The target is a glutamine amidotransferase from Sporosarcina, or possibly one domain of it.

Target sequence: MKPLIGITSDLDPNGETLVQSNYSRAILRAGGLPVVLPAGIEDINEICSRLDGLLLTGGGDVNPLVYGEEPHQEIGRLSPERDEMELALTKCMTDKDKPVLGICRGHQVLNVSFGGTLHQHIYSKLSAELVQHNQQAEREFATHSVDVIEGSKLAGFAGASEVQVNSLHLQAVNVVKAPLVVTAVAKDGVIEALESTEHRFVMGVQWHPEALMNRNDPTSLNLFKHFIEAAGQAY

The binder is a nanobody of 117 residues. Both chains are numbered sequentially, so binder positions do not follow a standard antibody scheme.

Starting nanobody: QVQLQESGGGLVEAGGSLRLSCLGSGLISDLVITGWFRQAPGKEREFVASILRNGAFINYADSVKGRFTISRDNAKNTVYLQMSSLKPEDTAVYYCAGFDASANLVWGQGTQVTVSS

Structure prediction before any mutation:
Amino acid sequence: MKPLIGITSDLDPNGETLVQSNYSRAILRAGGLPVVLPAGIEDINEICSRLDGLLLTGGGDVNPLVYGEEPHQEIGRLSPERDEMELALTKCMTDKDKPVLGICRGHQVLNVSFGGTLHQHIYSKLSAELVQHNQQAEREFATHSVDVIEGSKLAGFAGASEVQVNSLHLQAVNVVKAPLVVTAVAKDGVIEALESTEHRFVMGVQWHPEALMNRNDPTSLNLFKHFIEAAGQAY
Amino acid sequence: QVQLQESGGGLVEAGGSLRLSCLGSGLISDLVITGWFRQAPGKEREFVASILRNGAFINYADSVKGRFTISRDNAKNTVYLQMSSLKPEDTAVYYCAGFDASANLVWGQGTQVTVSS
């Protein structure tokens, strides 16, 4: 029986539920059964009990009050109902040791759910010279490298210590708290991947592997394959 | 539009306790997240605690963990900050703040807490 994977979605200003189809296609290719979750669901325990895995998708900015900050003047669009639902659902899934994969915004939500913080706008808040993290190229193209930590799940999926990634973000992970550990960084020090040392599969990546799968990127294929395999295992 | 009003501040001896209240003029259930900030004389405003409307996520500044408890009572339309083991360093004006579902940020006027040594 295919694992049932919940995919979080955006709510646009017109009230429409939105999600890039690349997410569901990536789940299907890896052998999972995707379902889209609208923002604002209150029945967290019911949803959590029925899911085999959770995919936290991209979107706007995470509300800084959640991690203890006032909004920076450069903060982008906030989605408070997404924050509310996704933080609660992530906690429920991880408490049950069910697989969670966070992508872009979802990687940031994952970090915050474990008590970490974010840089609200990397180009306004960091003093270092940065690579371009909000690329001009189409999302299917990798545009910068990340260094992958030896011994991590990500290193195993990549088969390498350096991976080329796409980049479509202006926020980034700042403080990371146990059991999450950093598993990839860009050349400028921006954190690009996380994983838990205490869960079967809890990982976040700052880039968009679901878009790289359109070009059969091997690291992205392995990431989704192992996410779905973990979701199919008994707990 | 929700407006916030703090109360419960005052003078307290070190080691003592206070409970701050943040009352909404509209429904505080319209605020997806609420929290407390404080500003000591000559210092920048700093985060104290926050709580999601659904209660699933609570965050505390490291300096207050274990001493302060944030809670929310929708029936009384109020968010609380229970402060215990107070220190002179906790002396500040305490502000309540929140975001609604449309991401509008609202602030209260503040309430003074003074901790004598």

The site on the target combines a short helix carrying L65 and V66, a loop running through E70 and P71, and a helical stretch from P80 to A88, with V112 and S113 nearby. It mixes nonpolar side chains with glutamates. All structures and outcomes here come from computational modelling, and none has been tested experimentally. Each mutant is compared with the parent, the best design up to that point.

## F99Y+S102R

What happens when the binder's CDR3 gains a hydroxyl and a positive charge through F99Y+S102R?

Prediction: The modelled interface improves, and this mutant becomes the parent. Y99 keeps the phenylalanine's contacts with target N63, L65 and L78 but leaves P71. Neither serine nor arginine at 102 touches the target consistently. A positive charge might suit this acidic site, but the contacts show no clear cause, and neither change can be credited alone.

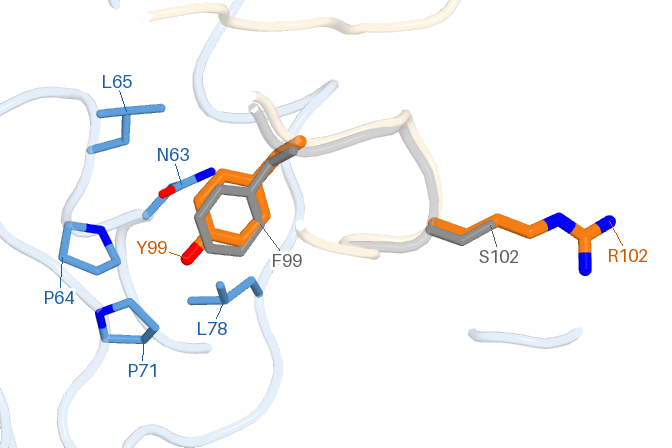
F99Y+S102R with target N63, P64, L65, P71 and L78, showing old side chains in gray, new ones in orange and target residues in blue. Only one of the repeated predictions is pictured each time, with dashes for its possible hydrogen bonds; only those that persist from model to model count as bonds in the text.

## F57W

How does the larger ring of F57W fare in CDR2?

Prediction: It is strongly disfavored by the calculation. F57 lies against target V66, L87, V112 and S113, and tryptophan keeps all but S113. Elsewhere, binder F47 loses contact with target L65, S50 loses its hydrogen bond to the L65 backbone, and L52 parts from target L87. The bulkier ring probably displaces its neighbors on this mostly nonpolar patch.

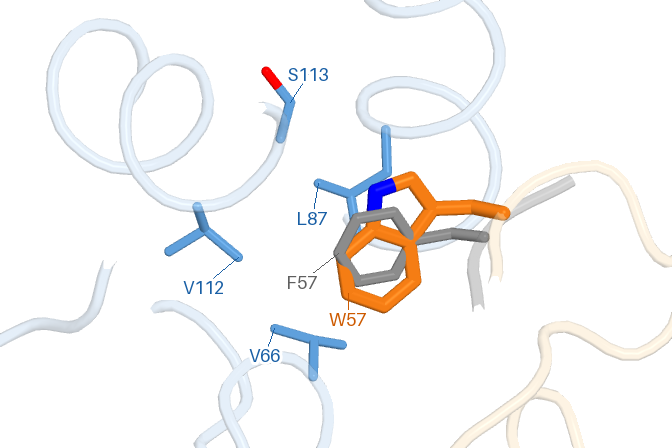
F57W with target V66, L87, V112 and S113.

## I28S

What follows when I28S puts a small polar residue in CDR1?

Prediction: This mutant comes out ahead and is carried forward. Neither residue at 28 has a lasting contact with the target, yet binder N54 gains a hydrogen bond to the backbone of target E84. Any effect is presumably indirect, perhaps through the shape of the loop.

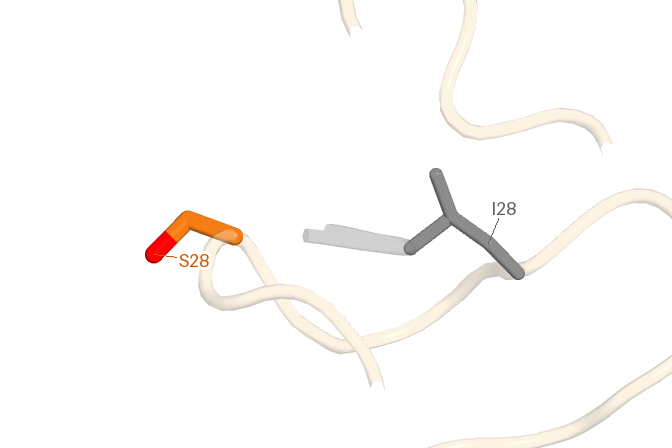
I28S, with the old binder superimposed on the new pose and no target residue near enough to draw.

## N104P

What does N104P do by restricting the CDR3 backbone?

Prediction: The outcome is essentially unchanged, so the parent stays. Position 104 stays clear of the target with either residue. Binder I33 picks up target N63 and P80, while binder A103 lets go of L78 and P80, a trade that appears to balance out.

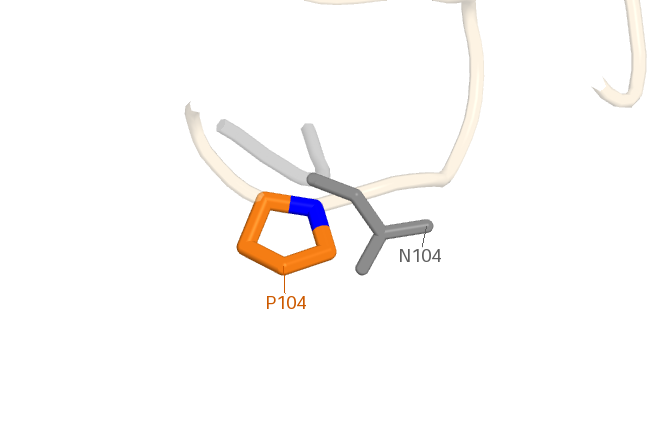
N104P, with no target residue near enough to draw.

## N59S

What is the effect of shortening a polar CDR2 side chain with N59S?

Prediction: The modelled interface deteriorates. N59 forms a hydrogen bond to the backbone of target V66, whereas serine only grazes V66, Y67 and G68. Serine can form hydrogen bonds too, but it is probably too short to make this one.

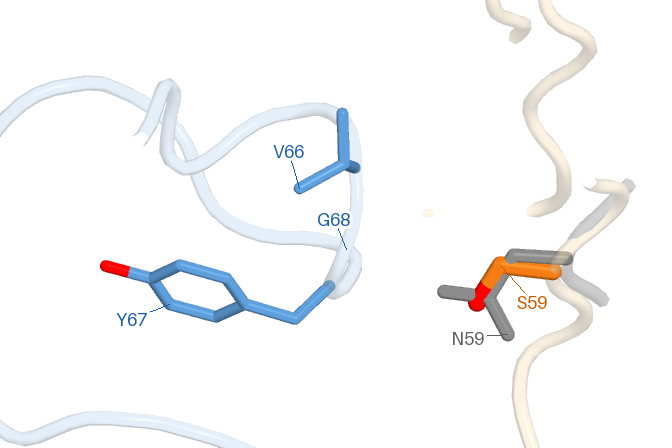
N59S with target V66, Y67 and G68.

## N54D

How does N54D, which keeps the shape but adds a charge, affect CDR2?

Prediction: Predicted binding is much weaker. N54 rests against target E84 and hydrogen-bonds with it, including to its backbone. Aspartate loses these bonds and sets a negative charge beside the glutamate, while binder L52 and A56 lose target L87 and A88. Losing the amide's hydrogen-bond donor probably hurts, and repulsion may add to the cost.

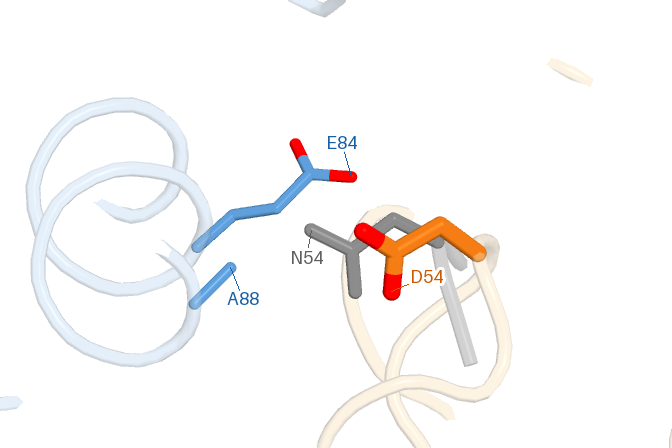
N54D with target E84 and A88.

## D100E

What comes of lengthening an acidic CDR3 side chain with D100E?

Prediction: The mutant falls behind the parent. Both residues only brush target P80, but binder R53 loses its salt bridge to target E81. The longer acid may disturb that pairing, although its own contacts do not show how.

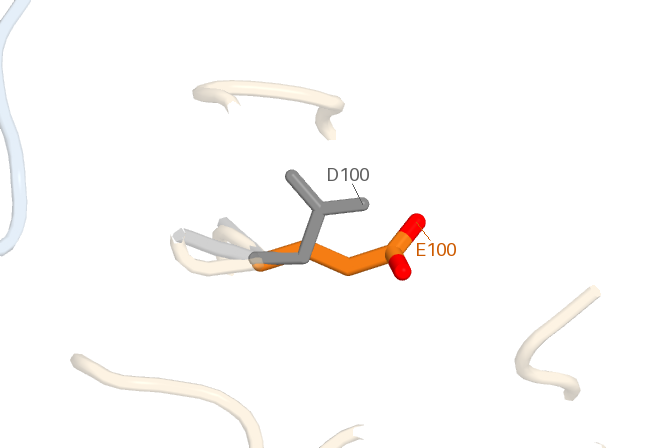
D100E, with no target residue near enough to draw.

## I33L+A101V

How does the interface respond to I33L+A101V, which reshapes nonpolar residues in CDR1 and CDR3?

Prediction: The calculation disfavors the pair by a wide margin. L33 retains target L65 and V66 and adds N63, while V101 meets target E81 just as alanine does. These contacts do not explain the drop, and it cannot be assigned to either change.

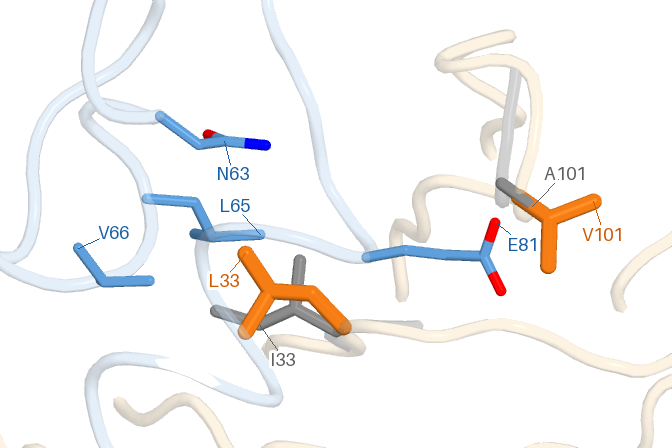
I33L+A101V with target N63, L65, V66 and E81.

## L52F

What happens when L52F brings another aromatic ring into CDR2?

Prediction: The mutant finishes about level with the parent and is not kept. Phenylalanine preserves the leucine's contacts with target E84 and L87 and reaches V66 and D83 as well. However, binder S50 and N54 lose their hydrogen bonds to the backbones of target L65 and E84. The extra surface seems to be offset by the lost bonds.

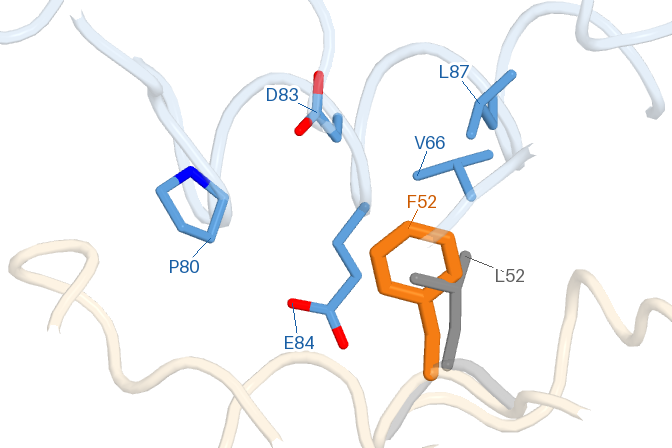
L52F with target V66, P80, D83, E84 and L87.

## G55Q

What does adding a side chain to CDR2 with G55Q do?

Prediction: It is favored by the calculation and joins F99Y, S102R and I28S in the parent. Neither glycine nor glutamine engages the target consistently, so contacts leave the gain unexplained. Replacing a flexible glycine might steady the loop between binder N54 and A56.

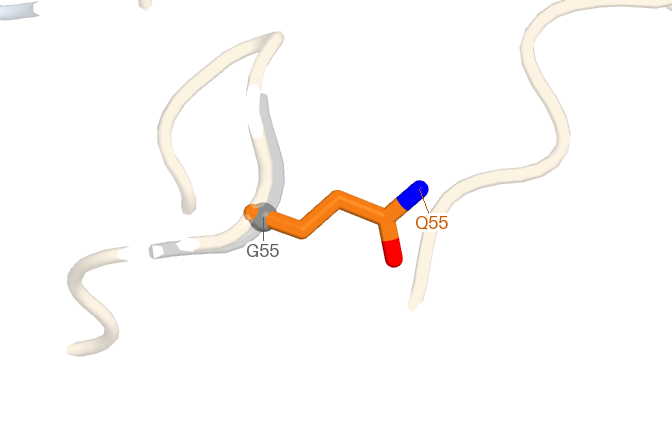
G55Q, with no target residue near enough to draw.

## N54H

How does a polar ring perform in place of the CDR2 amide in N54H?

Prediction: This mutant comes out far behind. Histidine touches target E42 and E84 and hydrogen-bonds to E84, but the asparagine's backbone-mediated bonds are gone. Binder V32 also loses target E81, and L52 loses L87. Together with N54D, this suggests that the position depends on asparagine's particular bonding geometry, since avoiding a negative charge is not enough.

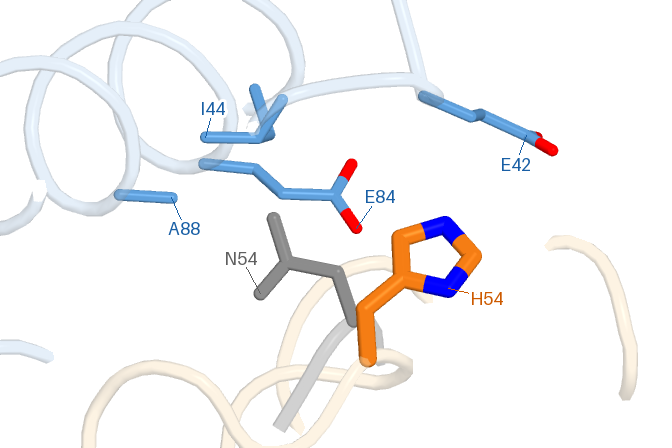
N54H with target E42, I44, E84 and A88.

## L105T

What results from L105T, a smaller and more polar residue in CDR3?

Prediction: The modelled interface deteriorates sharply. Leucine sits against the ring of target P71, and threonine no longer holds any target contact. Binder V32 and S50 lose their packing against target E81 and L65, respectively, and the R53 salt bridge to E81 breaks. The leucine may be a nonpolar anchor that helps position the whole binder.

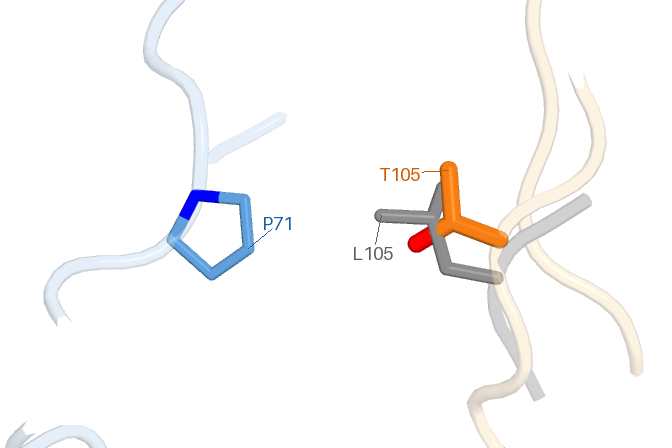
L105T with target P71.

## G35I

What happens when G35I places a branched side chain at the end of CDR1?

Prediction: The mutant is heavily disfavored, and the model cannot place it on the target with confidence. G35 only just reaches target L65, which binder I33, F37, F47, S50 and Y99 surround. Glycine plausibly leaves the space that L65 needs, but without a reliable structure this remains an inference.

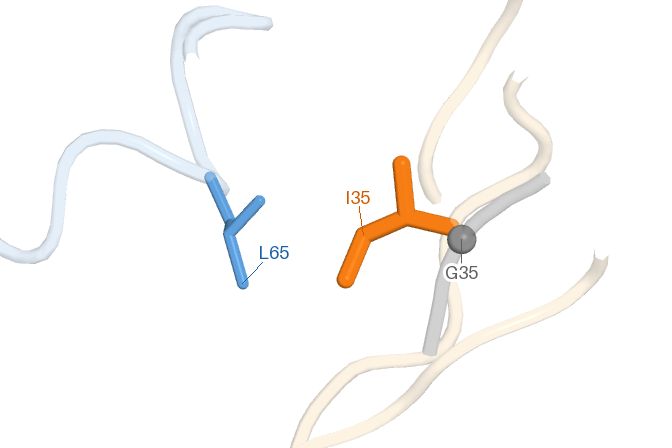
G35I with target L65.

## I33F

How does an aromatic ring fare in CDR1 with I33F?

Prediction: Predicted binding is weaker. F33 meets target L65 and V66, as isoleucine does, but its surroundings rearrange. Binder D62 gains a salt bridge to target K177, Y99 reaches P80, and L105 reaches L65. Meanwhile, binder V32, F37 and F47 lose target E81, E70 and L65, respectively. Isoleucine's shape may fit best here, which would be consistent with I33L+A101V, though that mutant does not isolate position 33.

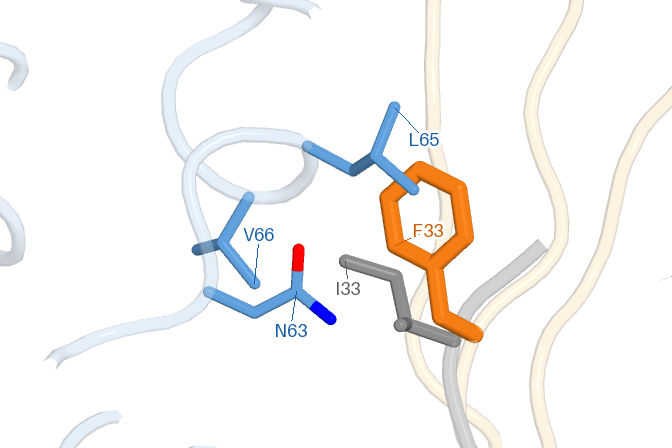
I33F with target N63, L65 and V66.

## What this target wants

The best design overall carries I28S+G55Q+F99Y+S102R. It comes out far ahead of the starting nanobody in the prediction, with a confidently modelled interface.

Final nanobody: QVQLQESGGGLVEAGGSLRLSCLGSGLSSDLVITGWFRQAPGKEREFVASILRNQAFINYADSVKGRFTISRDNAKNTVYLQMSSLKPEDTAVYYCAGYDARANLVWGQGTQVTVSS

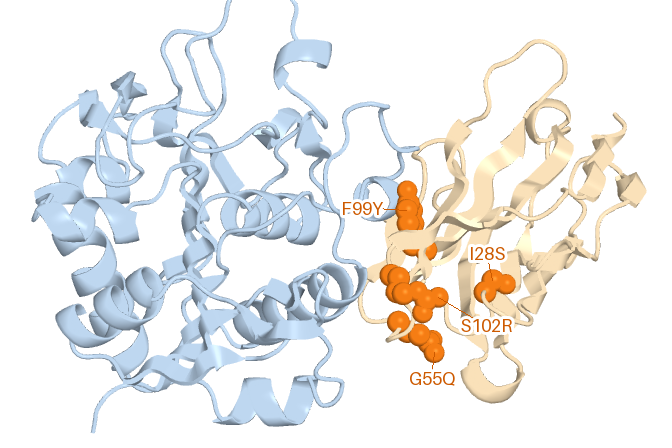
The final complex, with the target in pale blue, the binder in pale orange and side chains that differ from the start as orange spheres.

The predictions favor a closely fitted nonpolar surface around target L65 and V66, built from binder I33, F37, F47 and Y99, with glycine at 35. They favor phenylalanine at 57 against target L87 and V112, and leucine at 105 against target P71. Position 52 accepts leucine or phenylalanine.

Among polar residues, they favor asparagine at 54 and 59, bonding to the backbones of target E84 and V66. The modelled interface also retains binder S50 bonded to the L65 backbone, R45 paired with target E70, and R53 paired with E81 and E84, although these binder positions were not varied.

The calculation disfavors extra bulk at 33, 35 and 57, shorter side chains at 59 and 105, a longer acid at 100, and aspartate or histidine at 54. The favored mutants leave the central contacts largely intact, and most of their changes put polar residues at positions outside the contact surface.